# Side-chain swaps in a nanobody against a NUDIX hydrolase

The target is a NUDIX hydrolase from Propionibacteriales, possibly a single domain of the full protein. The nanobody's site spans a helix, a neighbouring strand and nearby loops.

Target sequence: MVTWDMFGGGESVGVLALTPERRVVCVRQFRPGPDRVVLNIPGGFVEPGETPEQAGVRELTEETGYVSDDLTHVATAMSASSTSRRHVVIARDAQPLGSQRLDEYEDCEPVVLDVAEVRAELRAGRMTGNELVYLALDHAHLL

Starting nanobody: EVQLVESGGGLVQAGGSLRLSCVASGITDPGRINAWYRQPPGNERDWVATIVYTLTFYADSVKGRFTVSRDNAKNTLYLQMNSLEPEDTATYYCWDFRENIWGQGTLVTVSS

Folding the sequences together gives this model.
Amino acid sequence: MVTWDMFGGGESVGVLALTPERRVVCVRQFRPGPDRVVLNIPGGFVEPGETPEQAGVRELTEETGYVSDDLTHVATAMSASSTSRRHVVIARDAQPLGSQRLDEYEDCEPVVLDVAEVRAELRAGRMTGNELVYLALDHAHLL
Amino acid sequence: EVQLVESGGGLVQAGGSLRLSCVASGITDPGRINAWYRQPPGNERDWVATIVYTLTFYADSVKGRFTVSRDNAKNTLYLQMNSLEPEDTATYYCWDFRENIWGQGTLVTVSS
């Protein structure tokens, strides 16, 4: 008998969150080992019953304290393994709401970057999730 | 003109409950993002809770005790406050993300 978990992949979301000034809300993560910092866009798993947009705004707010009411699921990336689905959501007019609750000792720090800085980090290989970030930038007409 | 009017504040004993309401009038988009903030006497305004579509987010100090909800047909945001503590004493404000406006506030006093 083949179960869903044996051949099914998880669903995840990555969020390109743009401020009204058209800057990108990113997450700086501290890898094991004290000197490694990795840049990514907010994201995580899609929970049962969530749409990609709902998961996107939840992950954005939880990881950065930014919120948006203008989210669009623009793409889904799939792999040769075929069962993992990685959704790409663009959140526009993202703004901070409430006190930021992230502790830097939780290996996660929000940072806001210009699009040019994001593109430089991508080119330098210092940003993870690069496939999703490029797809999002393309759909946002920022490449 | 868009306005937010809070109500439901008052004096309550510790352990009690209150339900705050915030009615939006004028042209708004009530289905998106709204929040409750509070300002304790002599302190800065603190975030309490936010609703985004159907998702809700809470400050750690109120998780499990407060519930934010919204009735889009009535353009009304609610804050159900249970198990109130003296440190919950504050003027409570609602906020609308799209219009970036605040109400005038409603005072909640929790006595020991």

Numbering is sequential along each chain, not by an antibody scheme. At the start, the nanobody's CDR2 lies against target Val57, Arg58 and Thr61 on the helix, CDR1 and CDR3 meet target Val67 to Asp69, and the framework touches the loop beyond target Leu97. All structures and binding changes here are computed, not measured. Each step makes one or two swaps in the parent sequence, the best design up to that point.

## Step 1: I33A

With I33A in CDR1, predicted affinity increases. Ile33 rests against target Val67, Ser68 and Asp69. Ala33 touches only Asp69 but hydrogen-bonds to it through its own backbone, and binder Tyr53 gains contact with target Gln54. The smaller side chain may let the loop settle closer. The swap is kept.

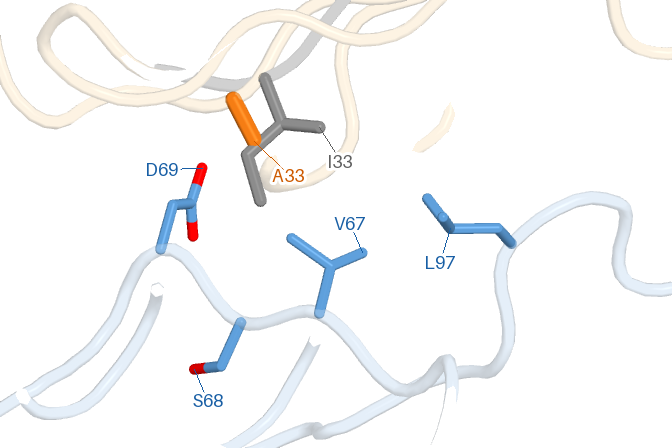
I33A beside target Val67, Ser68 and Asp69, with the old side chain gray, the new one orange and target residues blue. The close-ups each come from a single predicted structure, whose polar contacts are dashed; the discussion ignores those that don't recur across predictions.

## Step 2: T50D

T50D in CDR2 scores far below the parent sequence. Thr50 lies against target Leu97, whereas the variant has no reliable bound model. Burying a carboxylate beside a leucine probably costs hydration with nothing in return. Thr50 stays.

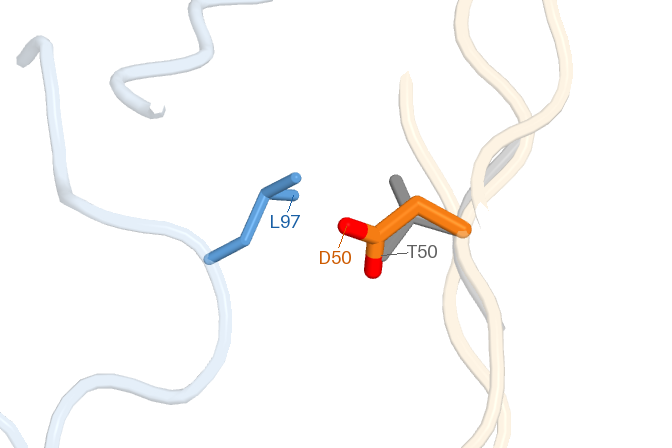
T50D laid onto the parent's pose, beside target Leu97.

## Step 3: R98Y

R98Y in CDR3 is predicted to weaken binding greatly. Arg98 forms a salt bridge with target Asp69, which neutral tyrosine cannot replace. That loss is a likely cause, though the variant cannot be placed with confidence. Arg98 is retained.

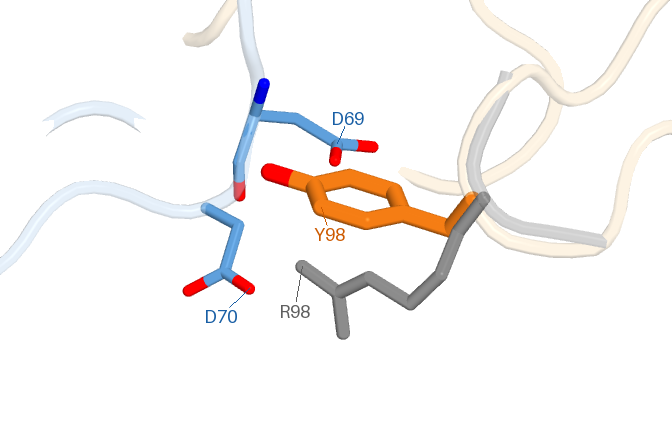
R98Y laid onto the parent's pose, near target Asp69 and Asp70.

## Step 4: P30D and L55F

Together, P30D in CDR1 and L55F in CDR2 score above the parent sequence. Neither proline nor aspartate at position 30 makes lasting contact with the target. Leu55 touches target Arg58, while Phe55 also reaches Gln54 and Val57. A broad ring lying along the helix is a plausible benefit, but the effects of the two swaps cannot be separated. Both are carried forward.

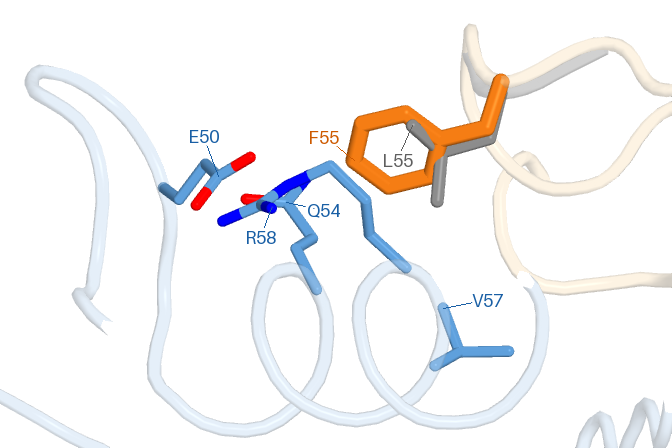
L55F with target Glu50, Gln54, Val57 and Arg58.

## Step 5: V52L and Y53S

With V52L and Y53S in CDR2, predicted affinity is much lower. In the parent sequence, Val52 contacts target Val57, and Tyr53 covers target Gln54 and Val57. The variant's placement is uncertain. Leucine may crowd the helix, serine may leave it uncovered, or both. Neither swap is kept.

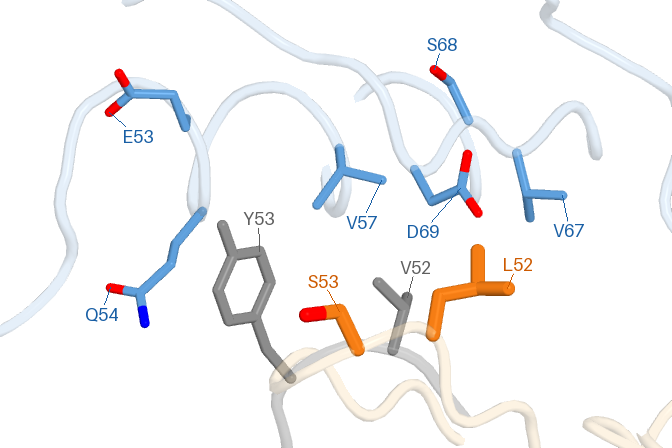
V52L and Y53S near target Gln54, Val57 and Val67.

## Step 6: A33N and Y53H

The pair A33N and Y53H is predicted to be very harmful. It alters both the CDR1 residue bonded to target Asp69 and the CDR2 ring over target Gln54 and Val57, and no dependable pose emerges. Asparagine could be too large or histidine too polar, but neither is tested alone. Both are dropped.

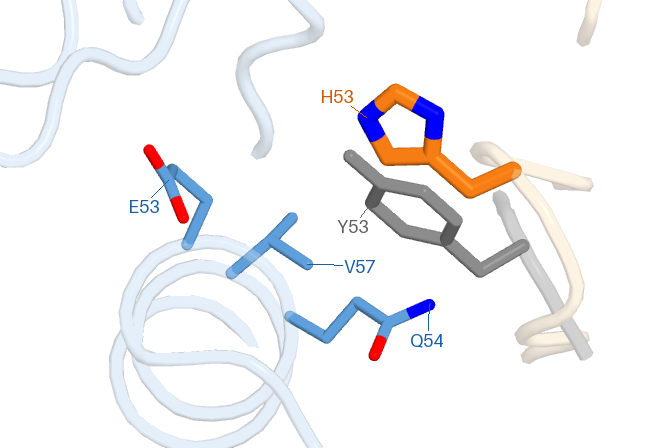
Y53H beside target Glu53, Gln54 and Val57.

## Step 7: F55M

After F55M, predicted affinity decreases sharply. Methionine touches target Gln54, Val57 and Arg58 just as phenylalanine does, so the contacts do not explain the result. A flexible chain may fit less snugly than a flat, rigid ring. Phe55 stays.

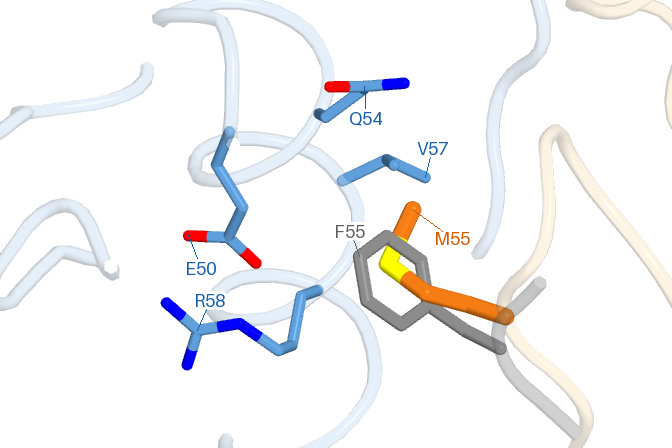
F55M against target Gln54, Val57 and Arg58.

## Step 8: F55D

F55D scores far below the parent sequence. Asp55 keeps contact with target Arg58, loses Gln54 and Val57, and sits near the like-charged target Glu50. Binder Phe57 gains target Glu62, but binder Arg98 loses a hydrogen bond to the backbone of target Asp69. Repulsion and lost packing probably both contribute, and the swap is discarded.

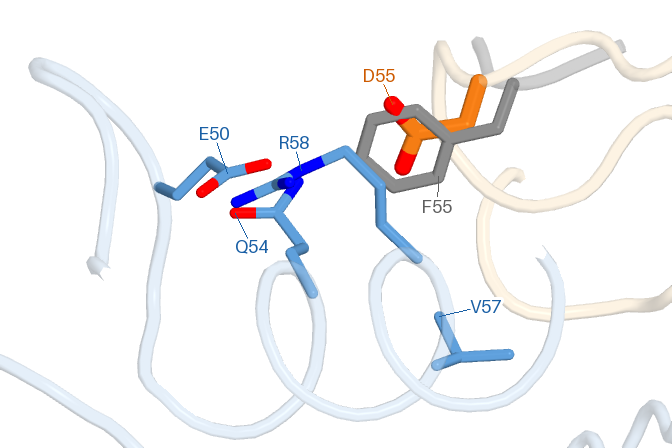
F55D with target Glu50, Gln54, Val57 and Arg58.

## Step 9: F97W

F97W in CDR3 is predicted to weaken binding. Phe97 sits among target Val67, Ser68, Asp69 and Gln95. Tryptophan keeps Ser68 and Asp69 but trades Val67 and Gln95 for Asp93. The larger ring seems to give up a hydrophobic partner for more polar surroundings. Phe97 remains.

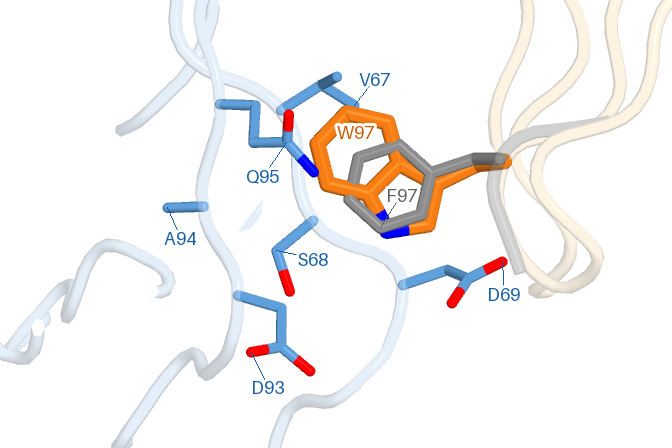
F97W among target Val67, Ser68, Asp69, Asp93 and Gln95.

## Step 10: F55I

With F55I, predicted affinity is lower. Isoleucine retains target Gln54 and Arg58 but misses Val57, and binder Arg98 again loses its bond to the target Asp69 backbone. Hydrophobicity alone appears insufficient without the ring's reach. The parent sequence stands.

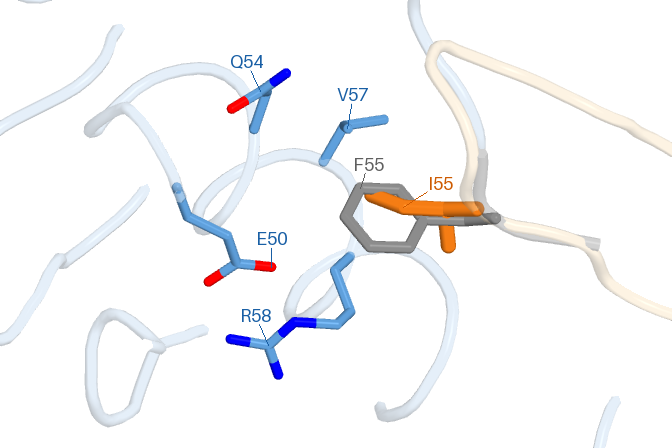
F55I beside target Gln54, Val57 and Arg58.

## Step 11: Y53K

Y53K is predicted to be strongly harmful. Lysine holds on to target Gln54 but not Val57. Binder Tyr37 gains a hydrogen bond to the target Leu97 backbone, while binder Phe57 and Arg98 lose packing against target Leu97 and Asp69, respectively. A slender, charged chain is probably a poor cover for the valine. Tyr53 stays.

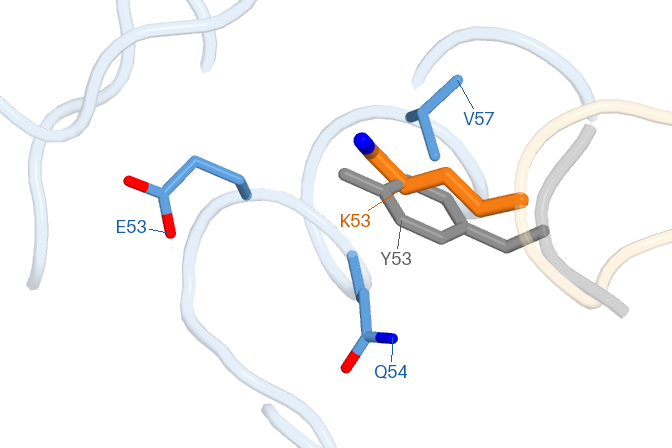
Y53K near target Glu53, Gln54 and Val57.

## Step 12: V52P

V52P scores far below the parent sequence. Proline keeps target Val57 and adds Val67, binder Tyr37 bonds to the target Leu97 backbone, and binder Phe57 exchanges target Leu97 for Glu62. Binder Ala33 stops packing against target Asp69. These mixed changes do not clearly explain so large a drop; proline may strain the CDR2 backbone. Val52 is retained.

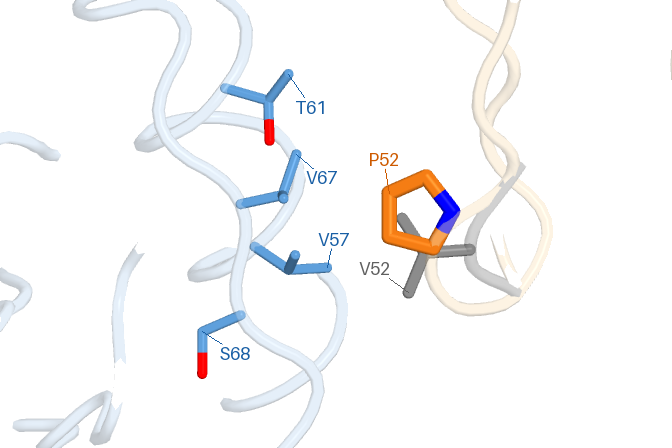
V52P with target Val57, Thr61, Val67 and Ser68.

## Step 13: N100Q

N100Q in CDR3 is predicted to strengthen binding. Asn100 has no stable partner on the target, whereas Gln100 hydrogen-bonds to target Gln95, presumably because the extra methylene brings the amide within reach. Binder Tyr37 also bonds to the target Leu97 backbone, binder Trp47 meets target Leu102, and binder Phe97 picks up target Leu97 as Phe57 releases it. The swap joins the parent sequence.

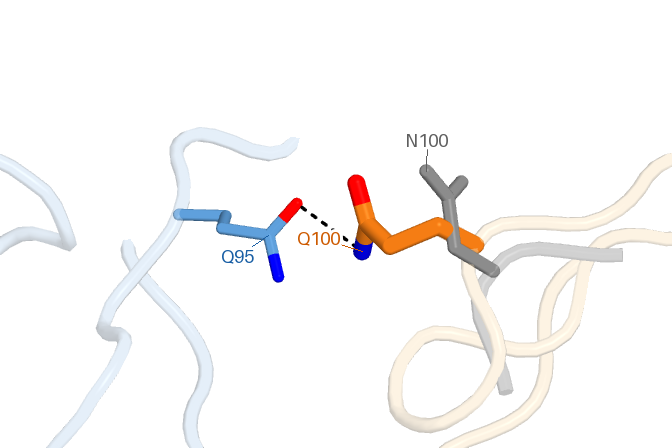
N100Q beside target Gln95.

## Step 14: F55E

With F55E, predicted affinity decreases steeply. Phe55 now spans target Glu50, Gln54, Val57 and Arg58. Glutamate packs only against Arg58 and brings its charge close to Glu50. As with aspartate, the nearby arginine apparently cannot offset repulsion and lost packing. The swap is dropped.

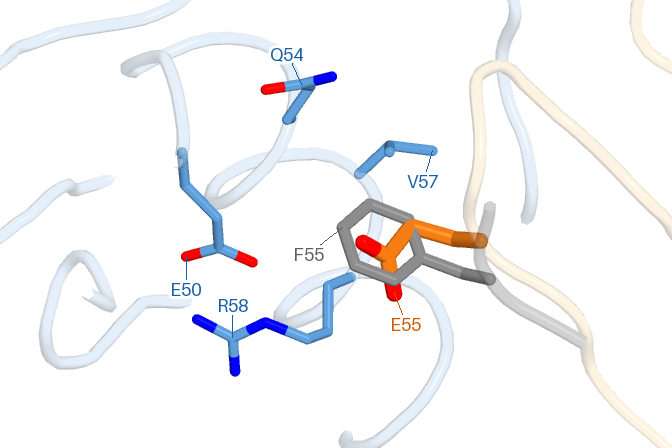
F55E with target Glu50, Gln54, Val57 and Arg58.

## Step 15: F55Q

F55Q scores below the parent sequence. Glutamine replaces the ring's packing with hydrogen bonds to target Glu50 and the target Gln54 backbone. The loss is smaller than with glutamate, consistent with a charge penalty, but polar bonds seem not to repay the ring's removal. Phe55 stays.

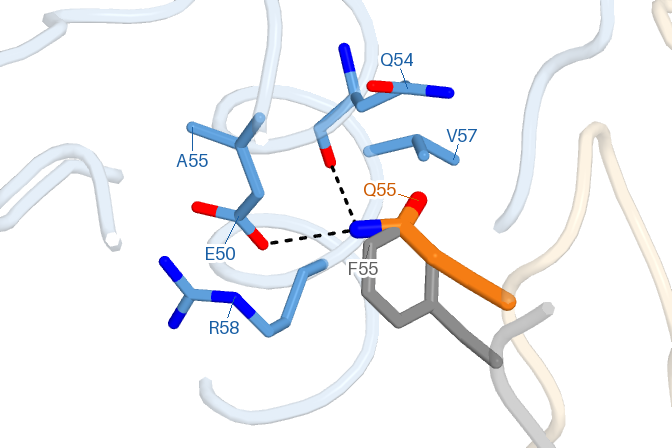
F55Q near target Glu50, Gln54, Val57 and Arg58.

## Step 16: F57L and F97Y

Combining F57L in CDR2 with F97Y in CDR3 is predicted to be harmful. Phe57 rests on target Thr61, while Leu57 only grazes target Thr61 and Leu97. Tyr97 keeps target Val67 but loses Gln95 and Leu97. Binder Phe55 also shifts from target Glu50, Gln54 and Val57 to Thr61 and Glu62, suggesting a rearrangement that either swap could cause. Neither is kept.

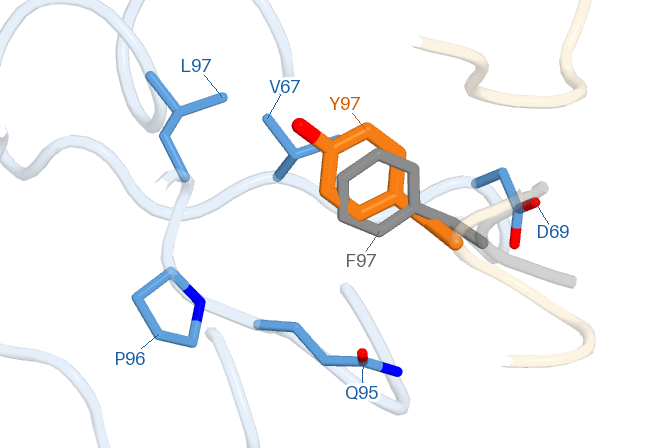
F97Y among target Val67, Gln95 and Leu97.

## Step 17: R98Q

With R98Q, predicted affinity is much lower. Arg98 packs and forms a salt bridge with target Asp69, which glutamine scarcely reaches. Binder Trp47 loses target Leu102, and binder Gln100 loses its bond to target Gln95. Taken with R98Y, this suggests that the positive charge matters. Arg98 stays.

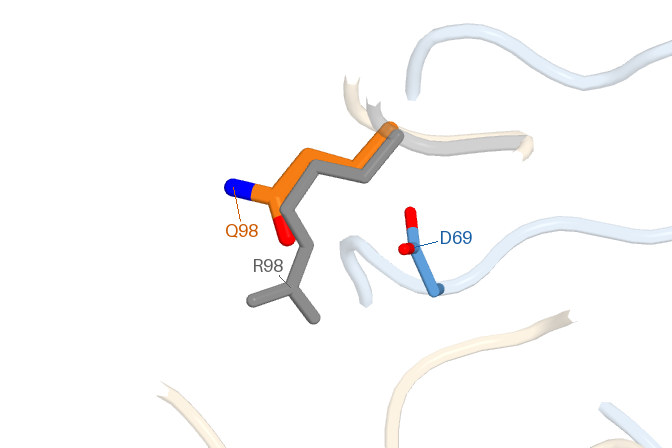
R98Q beside target Asp69.

## The design with P30D, I33A, L55F and N100Q

The best design comes from step 13, and its predicted affinity is far higher than the starting nanobody's. Its interface is modelled with confidence.

Final nanobody: EVQLVESGGGLVQAGGSLRLSCVASGITDDGRANAWYRQPPGNERDWVATIVYTFTFYADSVKGRFTVSRDNAKNTLYLQMNSLEPEDTATYYCWDFREQIWGQGTLVTVSS

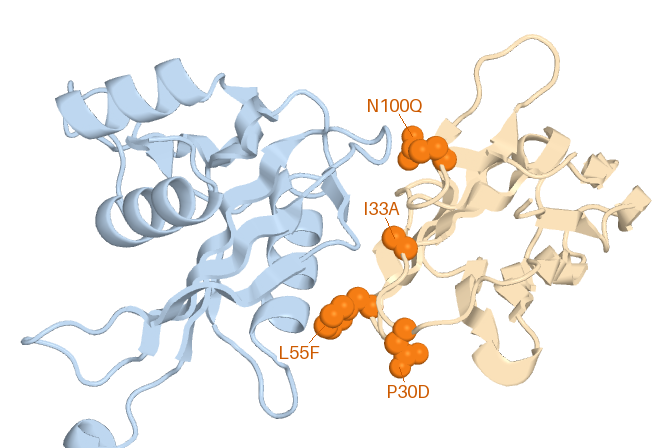
The final complex, with the target pale blue, the binder pale orange and the side chains changed by P30D, I33A, L55F and N100Q as orange spheres.

## What this target wants

Along the target helix, the predictions favor aromatic cover from binder Tyr53 and Phe55, with Val52 alongside. Binder Phe57 rests there too, though it is never swapped alone. At target Asp69, they favor a small residue at binder position 33 and a positive partner, Arg98. Toward the target loop, they favor binder Phe97 against Val67, Gln95 and Leu97, uncharged Thr50 beside Leu97, and an amide at position 100 long enough to reach Gln95. Framework Tyr37 and Trp47 also contact this loop, while binder Asp30 has no evident role.

The predictions argue against acids at binder positions 50 and 55, non-aromatic replacements at 53 and 55, proline at 52, the bulk of tryptophan at 97 and loss of the charge at 98.